Mutating a minibinder against the Serratia protein SthD

The starting design is an 80-residue minibinder modelled against the putative fimbrial protein SthD from Serratia, with one of its strands paired alongside a strand of the target. All structures here are computed, and each mutation's effect is inferred from prediction, with nothing measured.

Target sequence: MNHNFRMSLAGLILGGSLTGVANGADPVTINITGNVIAAPCVVDGTNSVNVDLGDVPAVDLATADSASLWQAFRISVKNCPAGTTKVTATFNGTPAPDAPAHRYINTGTATGVSIALARDINLNLANGATWTVNVDGSRSATWPMRARMVASKGNAIPGTVKAVVVVTLTYQ

Starting binder: MSKRRYLLLVIYRDNDGDVKKELMIADEDWLQMLLDNDPEVLEVFVKPGDLTLKGFIENAKADFKKKDFTEEEFKEVISQ

Co-folded model of the target and the binder:
């Protein structure tokens, strides 16, 4: 239930009983709610976007706050129905213990690294972030993003790097 | 299709007003979306394939000094 319309009904009871409303009794409120929702777009491509951060030498992650290069990518939707004008992406993943407000945990075998996801040049897409994009003239919407691994304390230990971020799309 | 990717040096003003730099790998369409949608981006340099990373950063440093930033701000941006 995304949008609630509330209506209160105070009834006047008429009829042979003169008024069915008992004086001093509290009125009964009937709340009627519902939602008119926008229809969904179609995800462009697969529902599983893979971002390969590449091979990063451990020496590049030796000092505090060192990181790999950002890898840019995007997700897109297409064929948005005429009544759908905006699409909100919500990002959910397991926060990194050492930077829970900023990064996602690495579930691979490397230690000392966490995963950053960002939009635009200045904005992190940490767990719980939302980002609304307008549907364009082609009935599409695109979220340009970037990802990298970060060694907050340096001294990353070689291994695999993996993070899963689930993106939930809602339509306006 | 041709999704050629480039090494970019992006110079931007962060939310605290400080000038920062970021290296990233992106395609042309992504870069265009960044330039269209993010007014905090000050300058983008695209690394030529024949230039070393160090040479690229040194050339970007020289070119960026022509902007209205103080020399101290510029040194901080490129000294990483």
């Amino acid at each position: 239930m995304n949008h609630n319309f509330r209506m209160s009904l105070a009834g006047l009871i008429l009829g042979g009983s003169l008024t069915g409303v008992a004086n001093g009794a509290d009125p009964v409120t009937i709340n009627i709610t519902g939602n008119v929702i926008a229809a969904p777009c179609v995800v462009d491509g697969t529902n599983s976007v893979n971002v390969d951060l590449g091979d990063v030498p451990a020496v590049d992650l030796a000092t505090a706050d060192s990181a790999s290069l950002w890898q840019a990518f995007r997700i897109s939707v297409k064929n948005c129905p005429a009544g759908t004008t905006k699409v909100t992406a919500t990002f959910n993943g397991t926060p990194a213990p050492d930077a829970p407000a900023h990064r996602y945990i690495n579930t691979g075998t490397a230690t000392g690294v966490s995963i950053a996801l960002a939009r635009d040049i200045n904005l992190n897409l940490a767990n719980g972030a939302t980002w609304t994009v307008n549907v364009d003239g082609s009935r599409s919407a695109t979220w340009p993003m970037r990802a990298r691994m970060v060694a907050s304390k340096g001294n990353a230990i070689p291994g695999t790097v993996k993070a899963v971020v689930v993106v939930t799309l809602t339509y306006q | 299709m041709s999704k050629r990717r480039y090494l970019l040096l992006v110079i931007y003003r962060d939310n605290d007003g400080d000038v920062k730099k970021e290296l990233m790998i992106a395609d042309e369409d992504w870069l265009q979306m960044l330039l269209d949608n993010d007014p905090e981006v000050l300058e983008v340099f695209v690394k030529p394939g024949d230039l070393t990373l160090k040479g690229f950063i040194e050339n970007a440093k020289a070119d960026f000094k022509k902007k209205d930033f103080t020399e101290e701000e510029f040194k901080e941006v490129i000294s990483q």

In the binder's second strand, Leu23 and Ile25 form backbone hydrogen bonds with target Trp70 and Ala72. The first helix lays Trp30 and Met33 over the surface around target Pro144, while binder Tyr12 and Asp38 meet the target loop running from Asp120 to Asn122. Each variant is made from the current lead, initially this design, and compared with it.

1. Val10Leu + Leu23Val changes a first-strand valine that grazes target Ile121 and a second-strand leucine that rests on target Leu69 and pairs with Trp70. Predicted binding is sharply reduced. The binder can no longer be placed reliably, and neither mutation can be singled out as the cause.

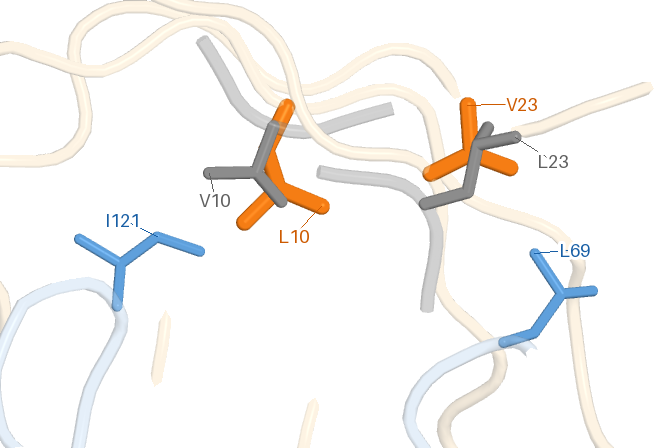
Val10Leu + Leu23Val beside target Leu69 and Ile121, with old side chains in gray, new ones in orange and target residues in blue. In every panel, a dashed line is a polar contact in that particular model; some don't hold up in repeat predictions, and the text doesn't count them.

2. Thr52Asp puts a negative charge at a loop position that has no consistent contact with the target. Predicted binding is essentially unchanged, and the mutation is not kept. The aspartate makes no lasting contact either, although the backbone hydrogen bond between binder Leu23 and target Trp70 drops out of the model.

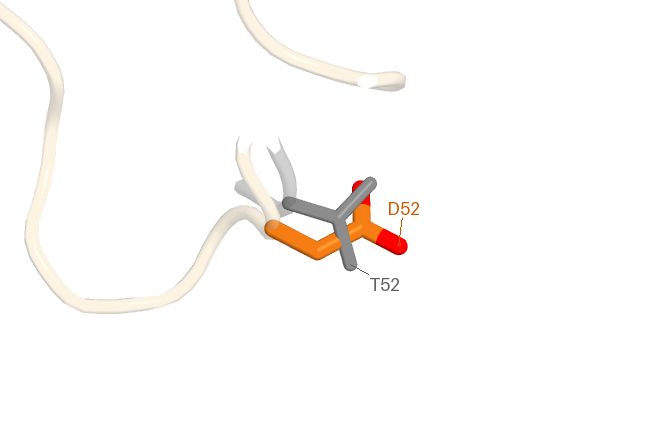
Thr52Asp, with no target residue near enough to be drawn.

3. Ile25Tyr + Met33Tyr introduces two aromatic rings. Ile25 lies against target Leu69 and Gln71 within the strand pairing, and Met33, in the first helix, against target Arg74, Thr142 and Pro144. The pair reduces predicted binding and leaves the pose uncertain. One or both rings may be too bulky for these sites.

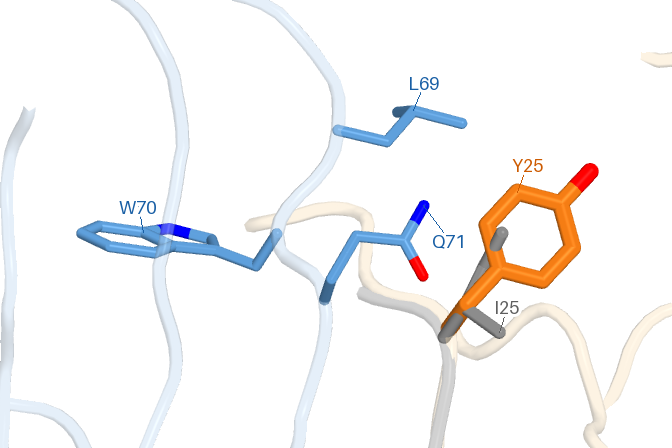
Ile25Tyr with target Leu69, Trp70 and Gln71.

4. Met33Asp changes only the methionine, placing a short acid by target Arg74, Thr142 and Pro144. Predicted binding is reduced, and no dependable pose emerges. Despite the nearby arginine, this patch probably prefers a flexible nonpolar chain that can cover the proline.

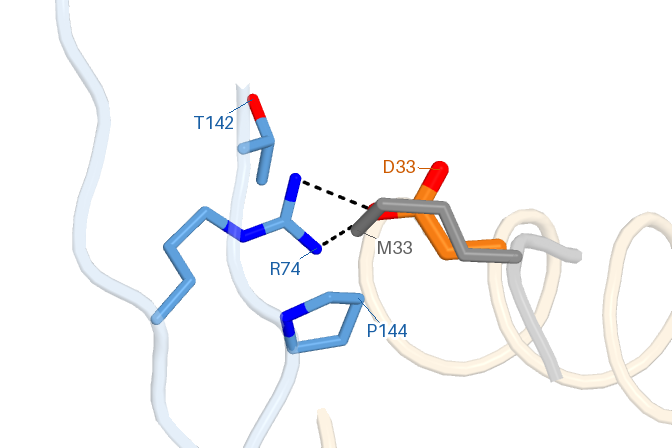
Met33Asp with target Arg74, Thr142 and Pro144.

5. Arg5Ile + Trp30Ile alters a loop and the first helix. Arg5 hydrogen-bonds to target Gln71 and the Ala72 backbone. Trp30 lies against target Ala72, Pro144, Met145 and Arg146 and hydrogen-bonds to the backbone of Phe73 and Met145. Predicted binding falls steeply, with no settled placement. Isoleucine side chains cannot form hydrogen bonds, so the loss could arise at either site.

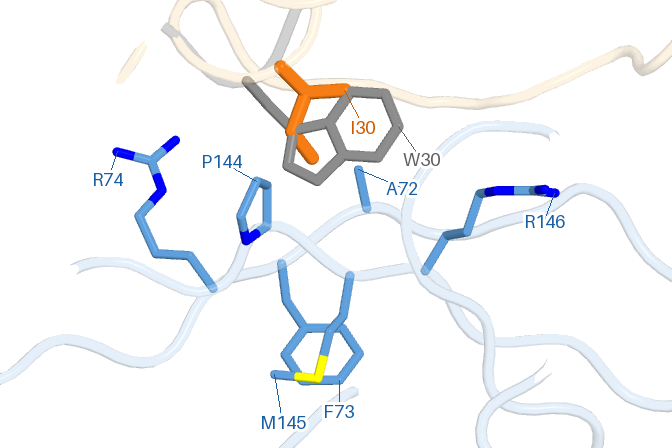
Trp30Ile, laid onto the earlier design's pose, with target Ala72, Phe73, Arg74, Pro144, Met145 and Arg146.

6. Met24Asp + Asp29Leu replaces a second-strand methionine that sits against target Trp70 and Arg146, along with a helix aspartate that only brushes target Arg74. Predicted binding is greatly reduced. The new contacts cannot be read with confidence. Losing nonpolar cover over Trp70 is a plausible cause, but Asp29Leu may contribute.

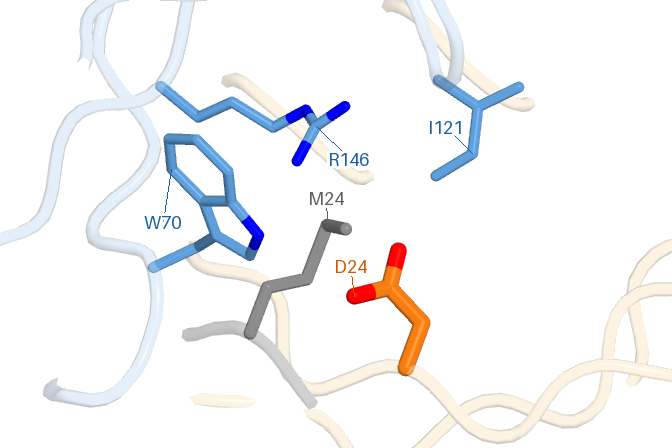
Met24Asp, superimposed on the earlier design's pose, with target Trp70, Ile121 and Arg146.

7. Arg5Gly + Glu22Leu exchanges the arginine that bonds to target Gln71 and Ala72, together with a second-strand glutamate. Glu22 rests on and hydrogen-bonds to target Trp70 and forms a salt bridge with Arg148. The result is reduced predicted binding and an unresolved pose. Both mutations remove polar groups, and either could be responsible.

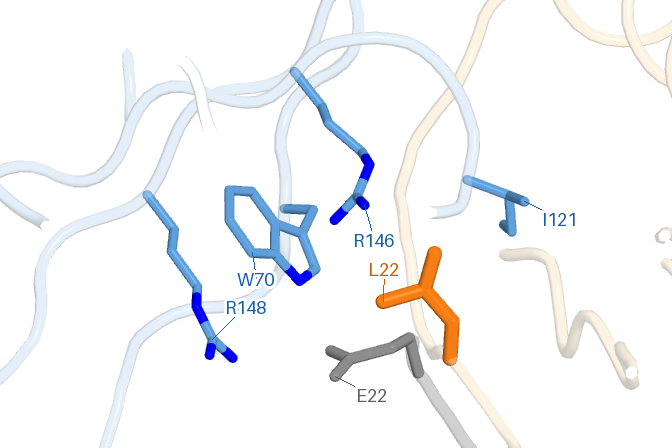
Glu22Leu with target Trp70, Ile121, Arg146 and Arg148.

8. Asp14Asn + Gly49Glu changes a first-strand aspartate at the fringe of target Asn122 and a loop glycine with no regular target contact. Predicted binding is improved, and this variant becomes the current lead. Asn14 still only skims Asn122 and Glu49 finds no steady partner, so the contacts do not explain the gain.

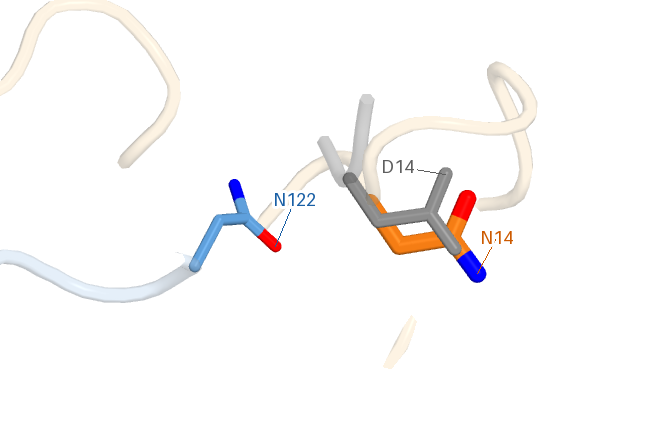
Asp14Asn with target Asn122.

9. Glu22Asp shortens by one carbon the acid that engages target Trp70 and Arg148. This improves predicted binding, and the mutation joins the current lead. Asp22 keeps the packing, the hydrogen bond and the salt bridge. The shorter chain may make the same interactions while giving up less freedom of movement.

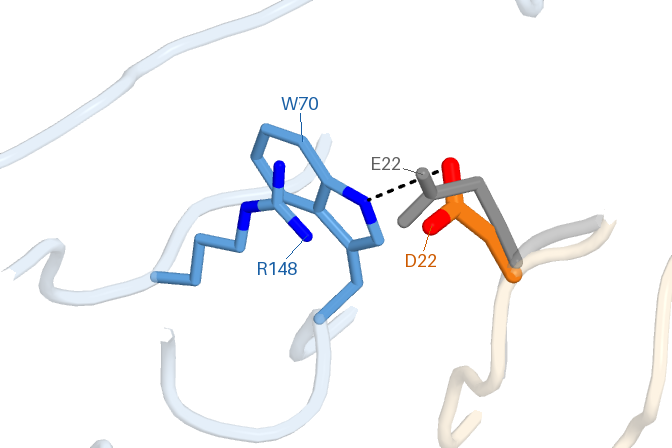
Glu22Asp with target Trp70 and Arg148.

10. Asp27Lys reverses the charge of a loop residue that forms a salt bridge with target Arg74. Predicted binding drops sharply, and the binder has no reliable position. The likely reason is that an attraction has become a repulsion between two positive side chains.

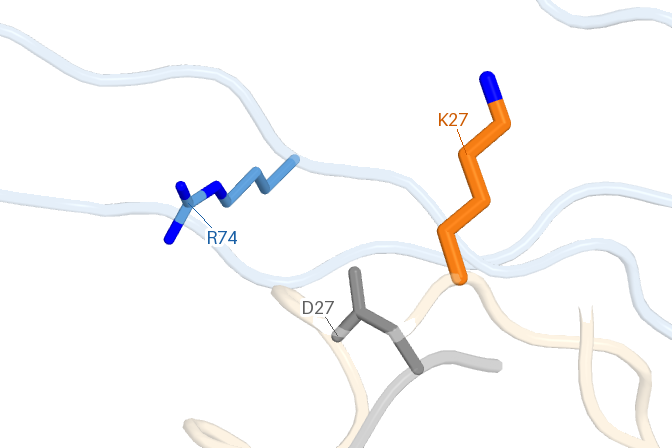
Asp27Lys with target Arg74.

11. Tyr12Val puts a small branched residue in place of the first-strand ring that lies on target Ile121 and Asn122. Predicted binding is strongly reduced. Val12 reaches only Ile121. Binder Arg13 and Asn15 also lose hold of Asn122, and Asp22 loses its bridge to target Arg148, although binder Trp30 and Leu34 gain some packing. Valine seems too short to support the target loop.

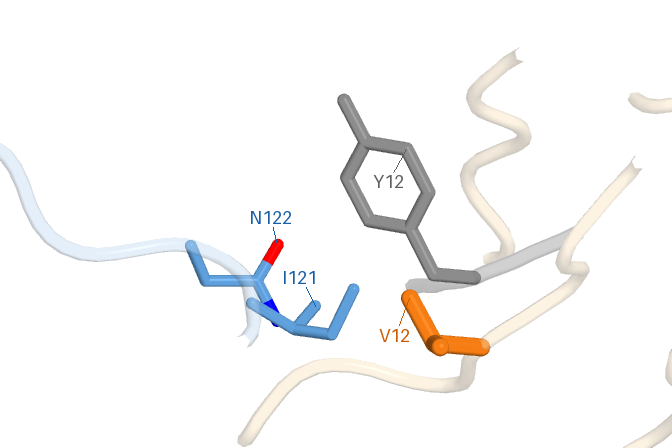
Tyr12Val with target Ile121 and Asn122.

12. Trp30Tyr substitutes another aromatic residue for the helix tryptophan seated between target Ala72 and the Pro144 to Arg146 stretch. A large reduction in predicted binding follows. Tyr30 still touches Ala72, Pro144 and Met145, but lacks the Arg146 contact and the hydrogen bonds to the target backbone. Binder Leu7 also leaves target Leu69, while binder Asp29 gains a salt bridge to target Arg74. The site appears to need both the breadth of the indole ring and its NH donor.

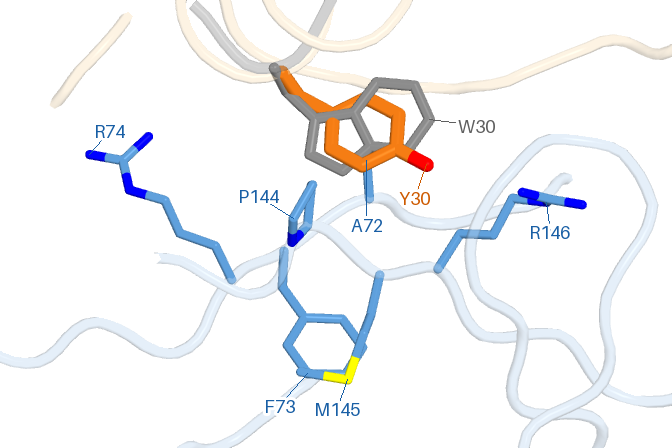
Trp30Tyr with target Ala72, Phe73, Arg74, Pro144, Met145 and Arg146.

13. Asp22Ile places a nonpolar side chain where the aspartate bonds to target Trp70 and Arg148. Predicted binding is much reduced. Ile22 lies against target Trp70 and Ile121 with neither hydrogen bond nor salt bridge, and binder Arg13 and Asn15 part from target Asn122. Packing alone apparently cannot replace an acid on this arginine-rich surface.

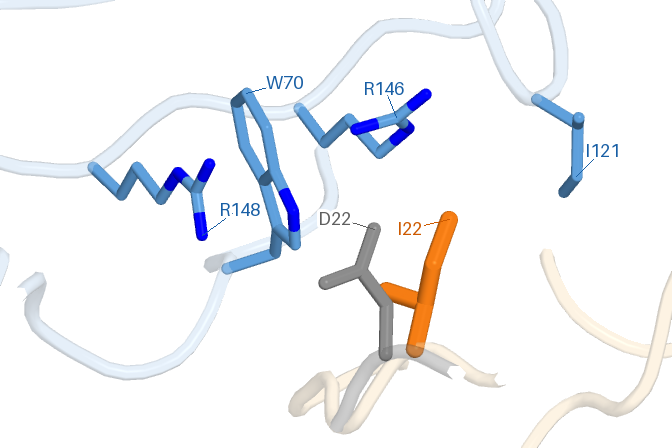
Asp22Ile with target Trp70, Ile121, Arg146 and Arg148.

14. Arg5Tyr sets a ring at the loop position that hydrogen-bonds to target Gln71 and Ala72. It reduces predicted binding severely and yields no trustworthy pose. Tyrosine probably cannot reproduce arginine's flexible reach and multiple hydrogen-bond donors.

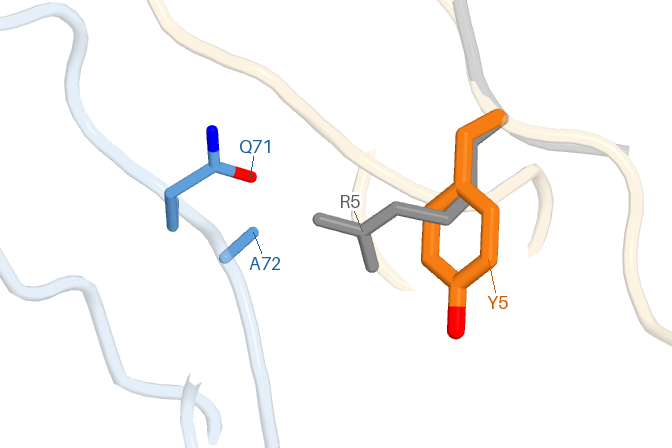
Arg5Tyr, overlaid on the earlier design's pose, with target Gln71 and Ala72.

15. Tyr12Leu swaps the ring on target Ile121 and Asn122 for an aliphatic side chain longer than valine. Predicted binding falls far below that of the current lead. Leu12 has no stable target contact. Binder Arg13 and Asp38 lose their hydrogen bonds to the target loop, and Asp22 its bridge to target Arg148. Taken with the valine result, this suggests that nonpolar character is insufficient without tyrosine's size and shape.

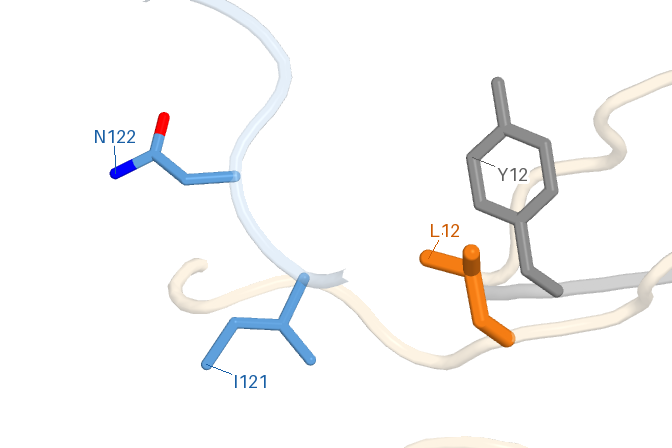
Tyr12Leu with target Ile121 and Asn122.

16. Arg5Ser offers a small polar residue in place of the arginine bonded to target Gln71 and Ala72. Predicted binding is reduced. Ser5 makes no persistent contact, presumably because it is too short. The penalty is milder than with tyrosine, whose bulk may add a cost of its own.

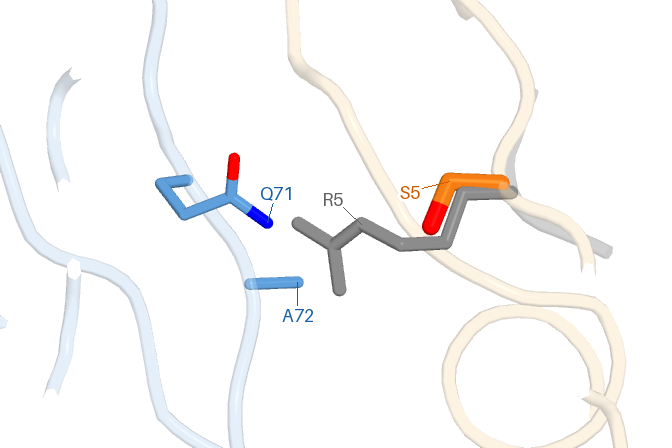
Arg5Ser with target Gln71 and Ala72.

17. Asp38Asn converts an acid to an amide at a loop position that touches target Ile121, bonds to its backbone and lies close to Asp120. Predicted binding improves, making this the current lead. Asn38 stays against Ile121 but now hydrogen-bonds to Asp120, probably relieving a repulsion between two acids. Binder Trp30 and Leu34 also settle against Asp120, and Trp30 gains target Phe73. Binder Arg13 and Asn15 release target Asn122 and Asp22 releases Arg148, so those particular contacts appear dispensable.

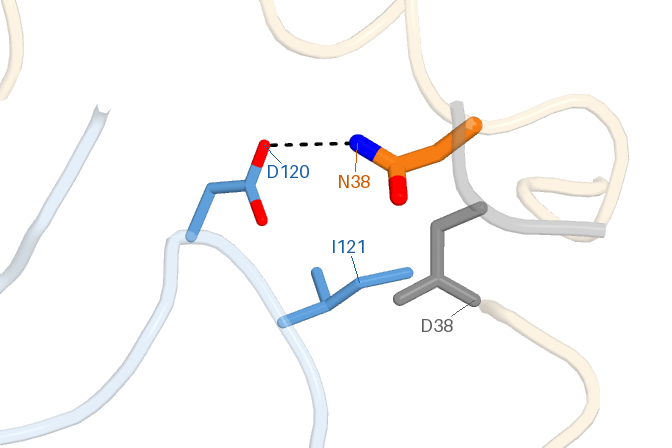
Asp38Asn with target Asp120 and Ile121.

18. Gln32Phe adds an aromatic ring at a first-helix position that does not steadily touch the target. Predicted binding stays about the same, and the current lead is retained. Phe32 also finds no partner, which is consistent with a position outside the interface.

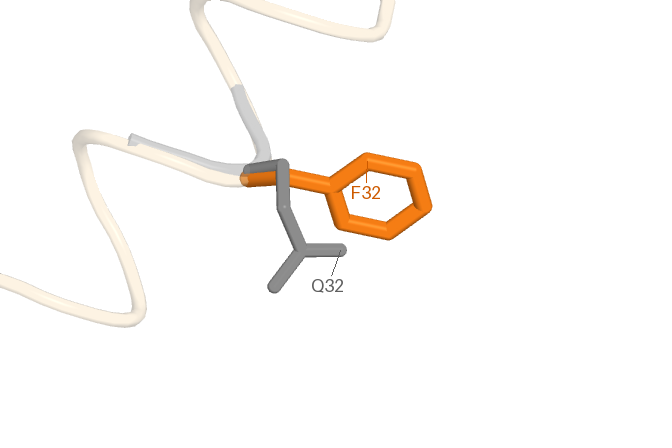
Gln32Phe, with no target residue within drawing range.

The best design overall is variant 17, which carries Asp14Asn + Glu22Asp + Asp38Asn + Gly49Glu. Its predicted binding is greatly improved over the start, and its interface is modelled with confidence.

Final binder: MSKRRYLLLVIYRNNDGDVKKDLMIADEDWLQMLLDNNPEVLEVFVKPEDLTLKGFIENAKADFKKKDFTEEEFKEVISQ

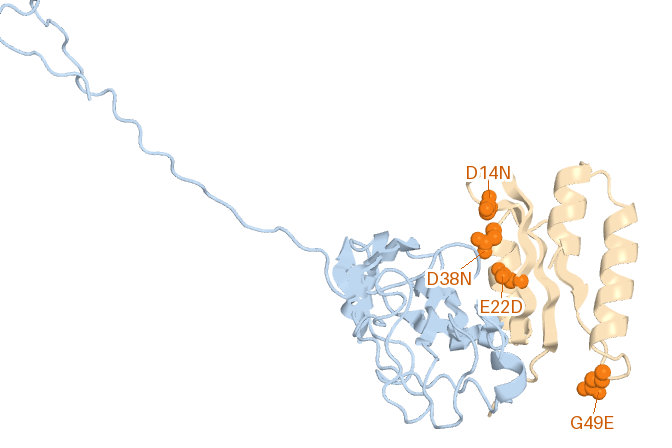
The final complex, with the target in pale blue, the binder in pale orange and side chains that differ from the start as orange spheres.

The predictions favor a binder that pairs a strand with the backbone of target Trp70 and Ala72 and covers the neighboring surface with nonpolar side chains. Binder Leu23, Met24 and Ile25 fill that role, although each is changed only alongside another mutation. Single mutations give firmer support for tryptophan at binder position 30, tyrosine at 12 against target Ile121 and Asn122, and methionine over aspartate at 33.

Around this core, the predictions favor arginine at binder position 5 to reach target Gln71 and Ala72, and an acid at 27 facing target Arg74. Position 22 fares best with aspartate, which in the final model rests on target Trp70 and bridges to Arg146, and position 38 with a neutral amide beside target Asp120. The changes to avoid are shrinking the aromatic residues at 12 and 30, removing the polar groups at 5 and 22, and setting a like charge next to target Arg74 or Asp120.